A lone phenylalanine, set in a stretch of helix rich in glutamine, was the landmark of this site. It belonged to the outer membrane chaperone Skp (OmpH) of the Bacteroidota/Chlorobiota group, and the binder facing it was a helical miniprotein of 76 residues. All structures and effects on binding described here were computed, and none was tested by experiment.

Target sequence: MKKLLIIITIMFLTNHSFSQELKIGYTNVEYILSFLPETKQVQAEVQAYGTQLQNQLQSKITDFQSKADVFQKSAATLTDIIRADKQEELQNLQASIQKFQTEAQTSIQKKEQDLFKPLFEKISNAINTVSEKNNYSHVFSAGVPGVDVLLYARPSDDISLLVFEELGIDPPPTQE

Starting binder: MEDESGASFRSFRKRRELFRALNQAAQEQLELMSLIIELKLNGDGGDPDTKKKIQELEEALEQLQKQFEALQKQLQ

A model of the two together, with the target as the first chain:
């Protein structure tokens, strides 16, 4: 009887030792990204790429406007065959411009994703390292527009300062 | 005191929104120009309703062109 009670008591005590504790953190990845030294260069490259494509689009629209204006002024004096040919030319130019608009939009998004990808990987690796060092079980992304995953989190669970330290970058001054 | 990194990132996002707005305005301009041309060439030019529609579309196009120019100035 006494030996069985001792064994049951020991088993009960040892079972308390296997409980795993959740430690949940959060950080705003875009905020961290804004302080990486590479971010300004990547932003400048994406902006220059977007500006180049916008200038090309403006040139195409100006060309369409010019050709459309000439056609409207001369259409009544053209033969039916020549008028139809010029109208088809304008329709083909319109389709080409619309295709360029769609492709340019997609291309800017891809350029942005490709250029920011290594920066996001750098931040992701820093988050993993910080989480392992500090025994975080989970880290949530905060501040994602339209994604209400994190309705409340205490300020002490914000791991951003630890991430800045791991990345070797100076965080912004805190307000006290 | 203003956070310079935050201000730089907000400027980057603003320019991205401007590019989207410019692309949308350009598409709308092109659609209006094409519709106006089609109505002038293939519509019943003597129909008062057709003439009124063309005038309304031309006024809308003018407003879009002004908006497009204003957006372009913000990029510069």
């Amino acid at each position: 009887m006494k030996k069985l009670l001792i064994i049951i008591t020991i088993m009960f005590l040892t079972n308390h030792s296997f409980s795993q504790e959740l430690k949940i953190g959060y950080t705003n990845v875009e905020y961290i990204l804004s302080f990486l030294p590479e971010t300004k260069q990547v932003q400048a490259e994406v902006q220059a790429y977007g500006t180049q494509l916008q200038n090309q689009l403006q040139s195409k629209i100006t060309d369409f406007q010019s050709k459309a204006d000439v056609f409207q002024k001369s259409a009544a004096t053209l033969t039916d065959i020549i008028r139809a040919d010029k109208q088809e030319e304008l329709q083909n130019l319109q389709a080409s411009i619309q295709k360029f608009q769609t492709e340019a939009q997609t291309s800017i998004q891809k350029k942005e994703q490709d250029l920011f990808k290594p920066l996001f990987e750098k931040i992701s690796n820093a988050i993993n390292t910080v989480s392992e060092k500090n025994n975080y079980s989970h880290v949530f992304s905060a501040g994602v527009p339209g994604v209400d995953v994190l309705l409340y989190a205490r300020p002490s669970d914000d791991i951003s300062l630890l991430v800045f330290e791991e990345l070797g970058i100076d965080p912004p001054p805190t307000q006290e | 005191m203003e956070d310079e990194s935050g201000a730089s990132f907000r400027s980057f996002r603003k320019r991205r929104e401007l590019f989207r707005a410019l692309n949308q305005a350009a598409q709308e301009q092109l659609e209006l120009m094409s519709l106006i041309i089609e109505l002038k060439l293939n519509g019943d030019g003597g129909d008062p309703d057709t003439k009124k529609k063309i005038q309304e579309l031309e006024e809308a196009l003018e407003q879009l062109q002004k908006q497009f120019e204003a957006l372009q100035k913000q990029l510069q």

The binder's first helix made nearly all the contacts. Near its beginning, Phe9 and Phe12 covered a patch that included the target's Leu33, Val46 and Phe116, while Arg13 and Arg16 formed salt bridges with the target's Glu30 and Glu112. Farther along, binder Leu30 and Met33 met the landmark, Phe64. Each candidate was built on the best design so far, called the reference, and compared with it.

Swapping binder serine 8 to proline sharply weakened predicted affinity. The serine had formed a hydrogen bond with the target's Gln43, and with proline the binder could not be placed with confidence. Proline has neither a hydroxyl nor a backbone amide hydrogen, so it may have both removed that bond and distorted the helix just ahead of Phe9 and Phe12. The serine stayed.

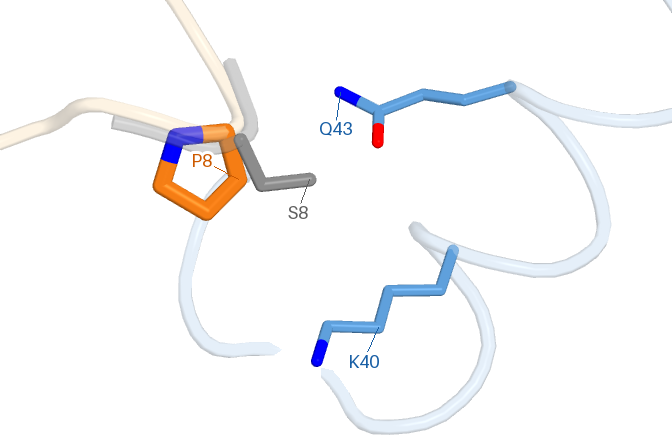
Serine 8 to proline, overlaid on the earlier pose near target Lys40 and Gln43, with the old side chain gray, the new one orange and target residues blue. In every panel, a dashed line is a polar contact in that particular model; the text goes by what most predictions agree on, which may be fewer bonds.

With glutamine 27 changed to isoleucine, the binder was predicted to bind better than the reference. The glutamine had only grazed the target's Gln101, whereas isoleucine rested against both Gln98 and Gln101. Although glutamine ends in a polar amide, its stem offers carbon surface, which a compact hydrophobic neighbor could plausibly cover. This candidate became the reference.

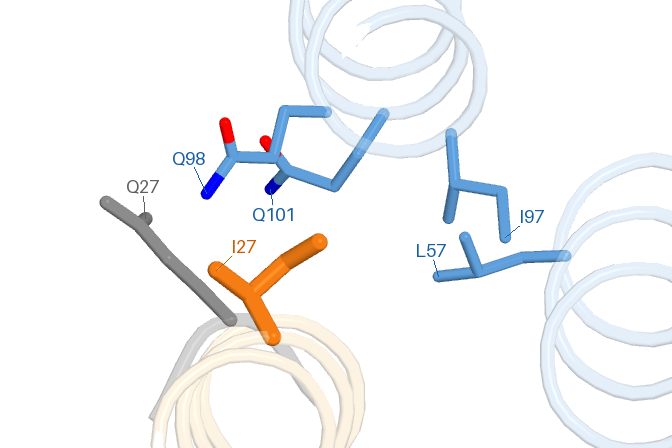
Glutamine 27 to isoleucine, with target Leu57, Ile97, Gln98 and Gln101.

According to the model, alanine 26 to leucine probably enhanced recognition of the target. Alanine's methyl group had hardly reached the target's Leu57 and Ile61. Leucine lay against both, as well as Gln58, and binder Asn23 gained a hydrogen bond to the target's Gln54. The longer side chain appeared to fill vacant space beside two aliphatic partners, and the swap was carried forward.

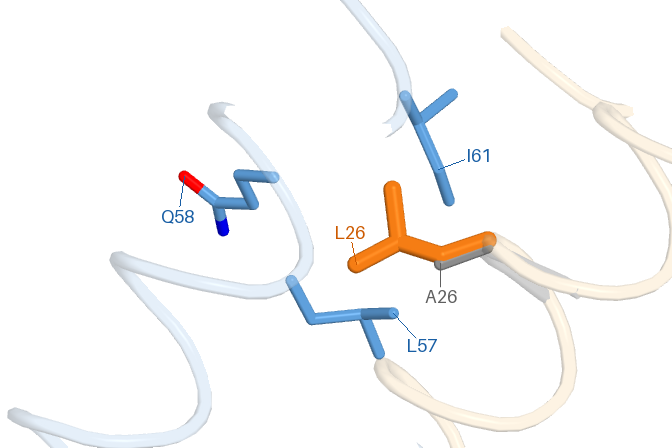
Alanine 26 to leucine, with target Leu57, Gln58 and Ile61.

For the arginine 15 to phenylalanine candidate, computed affinity stayed about level. Arginine had both leaned on the target's Gln47 and hydrogen-bonded to it, and the ring kept only the packing. Elsewhere, binder Phe12 and Phe19 picked up the target's Glu112 and Ile108, while contacts with its Phe116, Thr51 and Gln54 were lost. Gains and losses may have offset each other, and arginine was retained.

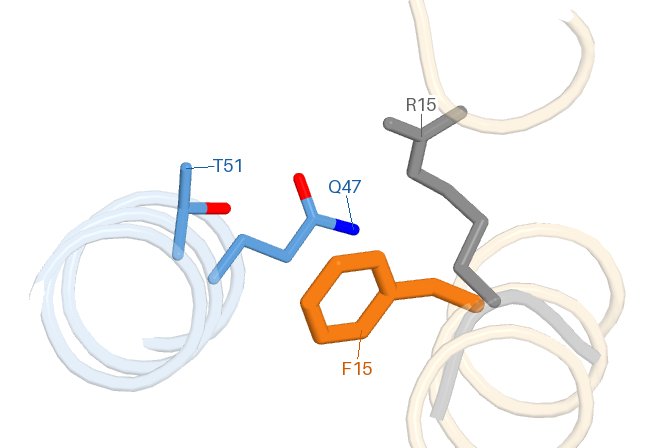
Arginine 15 to phenylalanine, with target Gln47 and Thr51.

Changing phenylalanine 19 to alanine left predicted affinity essentially as it was. The ring had lain over the target's Thr51 and Gln54, but alanine merely brushed Gln54, and binder Arg15 stopped packing against the target's Gln47. Despite its size, the ring seemed to earn little on this polar surface. With no gain, the reference stood.

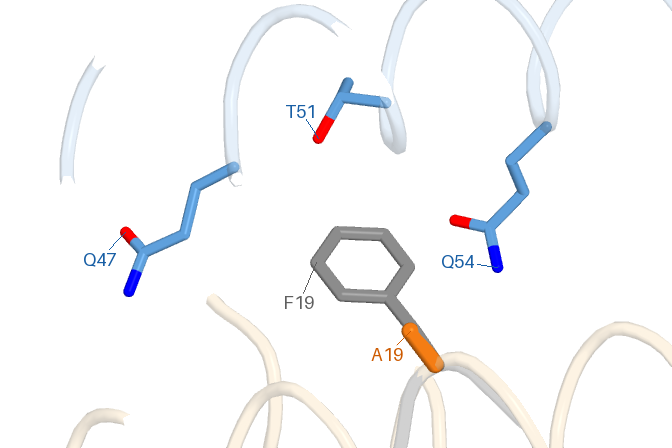
Phenylalanine 19 to alanine, with target Gln47, Thr51 and Gln54.

A candidate carrying serine 34 to tryptophan was expected to bind about as well as the reference. In place of a hydrogen bond to the target's Gln94, the indole spread across Phe64, Leu90, Gln91 and Gln94. Meanwhile, binder Lys40 parted from the target's Gln72, and Phe68, on the binder's second helix, from Gln58. There was room for bulk, but those losses may have cancelled its benefit, and the swap was dropped.

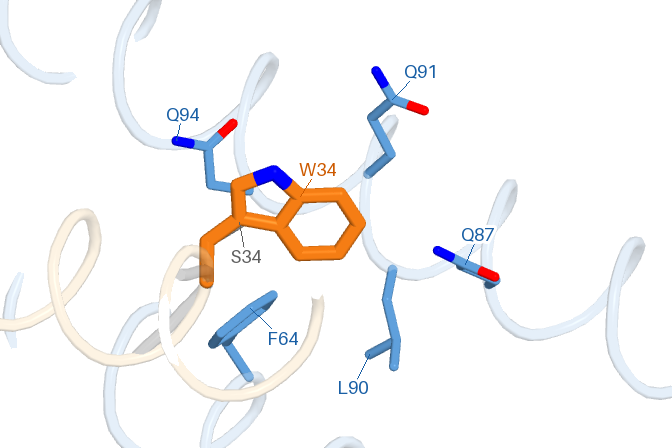
Serine 34 to tryptophan, with target Phe64, Gln87, Leu90, Gln91 and Gln94.

In the model, serine 11 to lysine probably improved recognition. Neither side chain made lasting contact with the target, and the only interface changes were losses: binder Ser5 and Phe9 gave up contacts with the target's Ser34, and binder Phe68 with Gln58. The contacts therefore did not explain the gain, though lysine's greater tendency to form a helix might have contributed. Lys11 entered the reference.

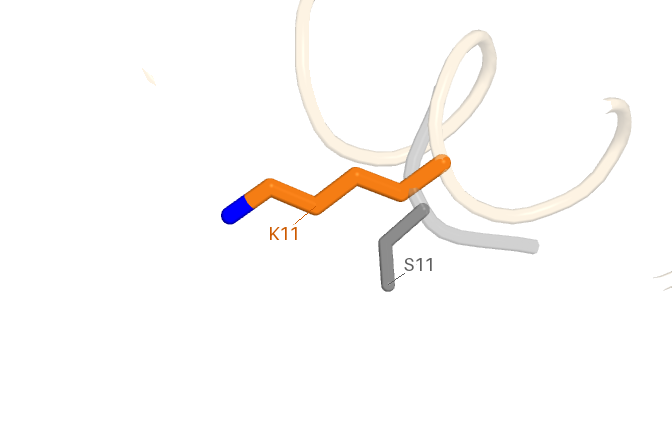
Serine 11 to lysine, with no target residue near enough to be drawn.

When phenylalanine 19 to tyrosine, leucine 26 to methionine and isoleucine 27 to phenylalanine were combined, predicted affinity fell steeply. The binder shifted on the target. Tyr19 kept the target's Gly50 but lost Thr51 and Gln54, Met26 kept Leu57 but exchanged Ile61 for Gln54, and Phe27 still touched Gln101. The disturbance reached both ends of the helix, as binder Phe9 left the target's Phe116 and binder Ile37 moved from Gln72 to Phe64. Longer or bulkier side chains may have unseated the helix, but no single swap could be blamed, and all were discarded.

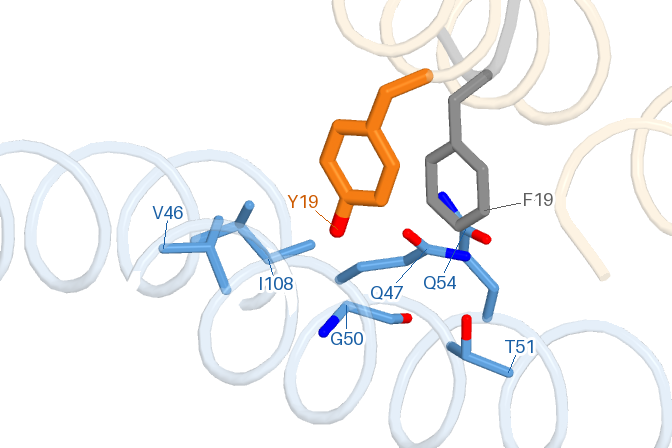
Phenylalanine 19 to tyrosine, with target Val46, Gln47, Gly50, Thr51, Gln54 and Ile108.

The swap of leucine 30 to arginine greatly reduced modelled affinity. Leucine had nestled among the target's Ile61, Phe64, Gln94 and Ile97. With arginine, the binder adopted a different pose in which this side chain had no stable partner. Burying a charge in so hydrophobic a pocket would be costly, which likely explained the relocation. Leucine was kept.

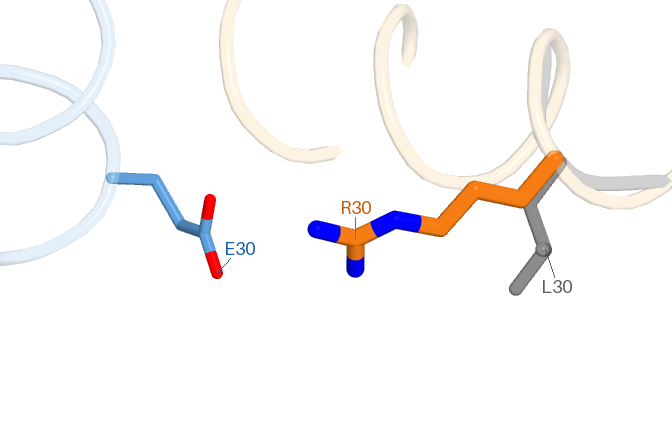
Leucine 30 to arginine, with the old binder overlaid on the new pose and the target's Glu30 drawn.

With aspartate 3 changed to asparagine, the binder was predicted to bind about as well as the reference. Aspartate had touched Pro172 in the target's tail, while asparagine just skimmed its Phe35. The charge at this tip of the binder seemed to matter little, and the reference was unchanged.

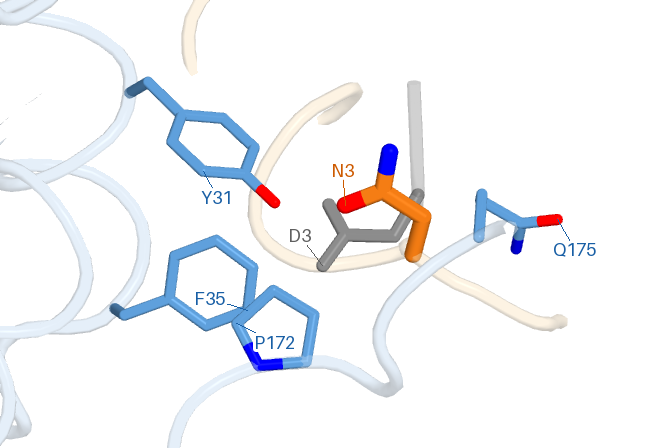
Aspartate 3 to asparagine, with target Tyr31, Phe35, Pro172 and Gln175.

Together, arginine 20 to aspartate, serine 34 to alanine and leucine 41 to threonine probably enhanced recognition, according to the model. Position 20 remained at the fringe of the target's Gln105. Ala34 traded the hydrogen bond with Gln94 for contact with Phe64. Thr41 kept the target's Phe71 and added Ala75, and binder Ile37 also reached Phe71. Smaller side chains may have let the helix settle against the two target rings, although the share of each swap was unknown. All three passed into the reference.

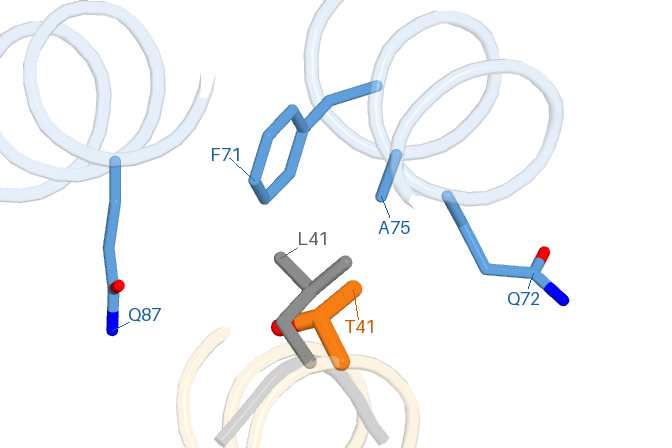
Leucine 41 to threonine, with target Phe71, Gln72, Ala75 and Gln87.

For the isoleucine 37 to threonine candidate, computed affinity held roughly steady. Threonine, branched like isoleucine, preserved the packing against the target's Ala68, Phe71 and Gln72 and added a hydrogen bond to Gln72. Binder Glu38, however, lost its bond to the target's Gln87. This partly polar patch apparently accepted either side chain, and isoleucine remained.

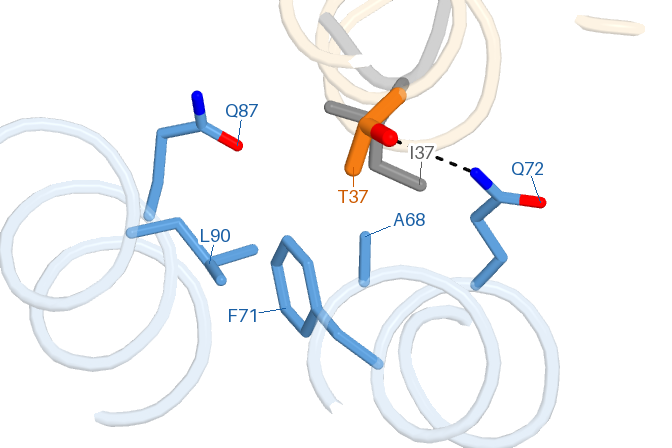
Isoleucine 37 to threonine, with target Ala68, Phe71, Gln72, Gln87 and Leu90.

Swapping phenylalanine 12 to valine weakened predicted affinity. The ring had spanned the target's Gln43, Val46, Glu112 and Phe116, of which valine reached only Gln43. Binder Phe9 also lost the target's Phe116 and its backbone hydrogen bond with Ser34, and the Glu38 bond to Gln87 disappeared. New packing of binder Arg16 against Glu112 evidently did not compensate. Valine seemed too short to bridge this patch, so phenylalanine stayed.

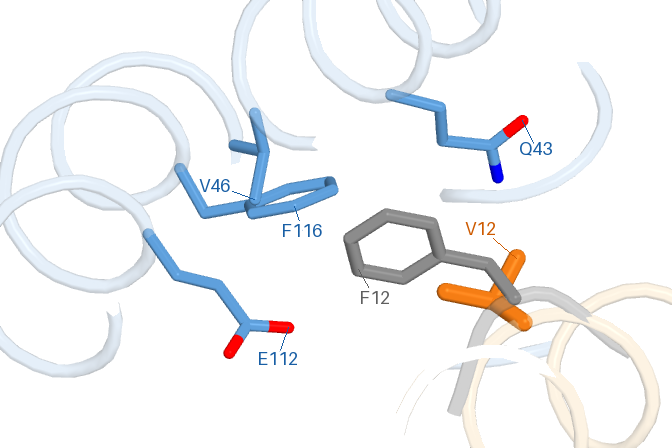
Phenylalanine 12 to valine, with target Gln43, Val46, Glu112 and Phe116.

Compared with the reference, glutamate 31 to aspartate was expected to bind about equally well. Glutamate had scarcely met the target's Gln94 and Gln98, whereas aspartate hydrogen-bonded to both. Binder Thr41 replaced Glu38 as the partner of the target's Gln87, and binder Met33 slipped off Phe64. The new bonds may have done little more than replace bonds to water, and the swap was not adopted.

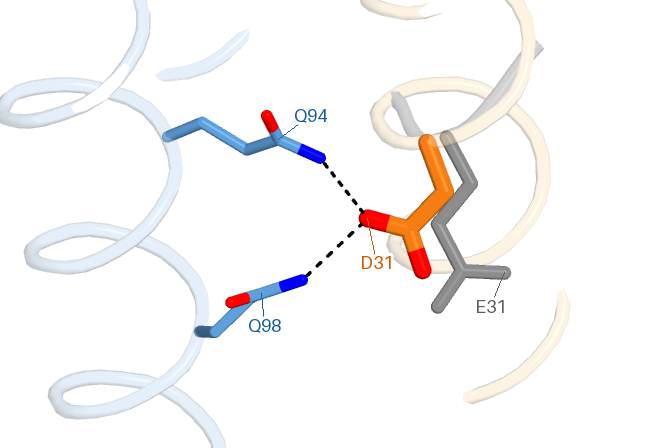
Glutamate 31 to aspartate, with target Gln94 and Gln98.

In the model, glutamine 24 to aspartate probably left recognition intact. Glutamine had been in marginal contact with the target's Gln101 and Gln105, and the shorter aspartate engaged neither. The bond from binder Glu38 to Gln87 again vanished, suggesting that both it and position 24 were of minor importance. The reference was kept.

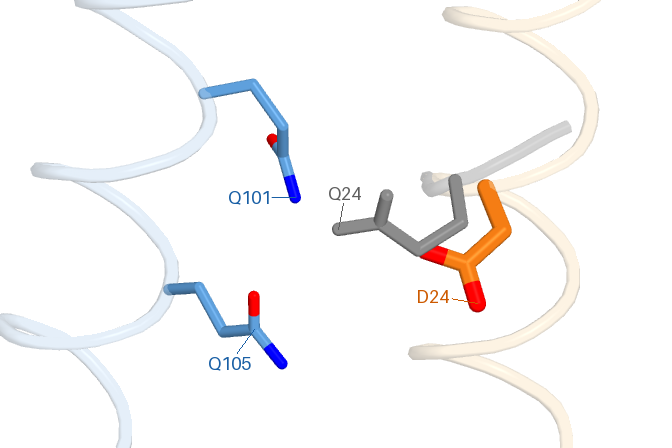
Glutamine 24 to aspartate, with target Gln101 and Gln105.

For a candidate combining phenylalanine 9 to valine, phenylalanine 19 to leucine and isoleucine 37 to threonine, predicted affinity stayed about level. Val9 still touched the target's Glu30 and Ser34 but lost Leu33, Phe116 and the backbone hydrogen bond. Leu19 kept Gly50 and Gln54 without Thr51, and Thr37 again bonded to Gln72. Binder Ser5 and Leu22 gained contacts with the target's Ser34 and Gln54, while binder Arg13 and Glu38 lost Pro145 and Gln87. The result agreed with the earlier tolerance at positions 19 and 37 and hinted that Phe9 mattered less than Phe12, though compensation could not be excluded. None of these swaps was kept.

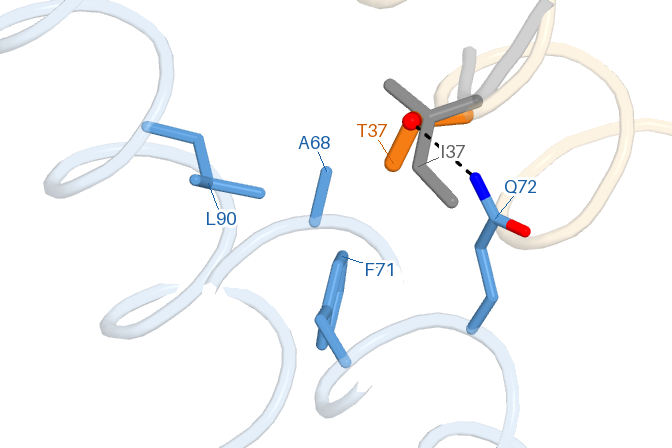
Isoleucine 37 to threonine, with target Ala68, Phe71, Gln72 and Leu90.

The best design overall thus carried Lys11, Asp20, Leu26, Ile27, Ala34 and Thr41. It was predicted to bind far better than the starting binder, and its interface was modelled with confidence.

Final binder: MEDESGASFRKFRKRRELFDALNQALIEQLELMALIIELKTNGDGGDPDTKKKIQELEEALEQLQKQFEALQKQLQ

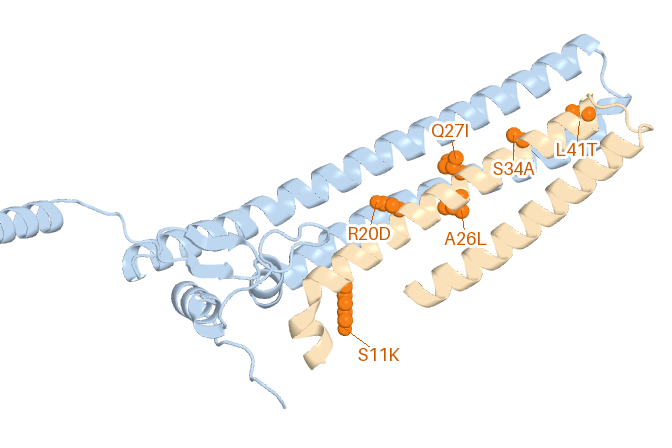
The final complex, with the target pale blue, the binder pale orange and side chains that differ from the start shown as orange spheres.

The predictions favored a long helix with two hydrophobic footholds. One was a large ring at binder position 12, spanning the target's Val46 and Phe116. The other was an aliphatic cluster: Leu30 against the target's Ile61, Phe64 and Ile97, Leu26 against Leu57 and Ile61, and Ile27 along Gln98 and Gln101. Lysine was preferred at position 11, as was the combination of Asp20 with small residues at 34 and 41. The salt bridges from binder Arg13 and Arg16 persisted in the best design, but their value was never probed.

Positions 3, 15, 19, 24, 31 and 37 tolerated change, and extra hydrogen bonds to the target's glutamines brought no clear predicted gain. The models argued against proline at position 8, a short side chain at 12, a positive charge at 30, and enlarging 19, 26 and 27 all at once.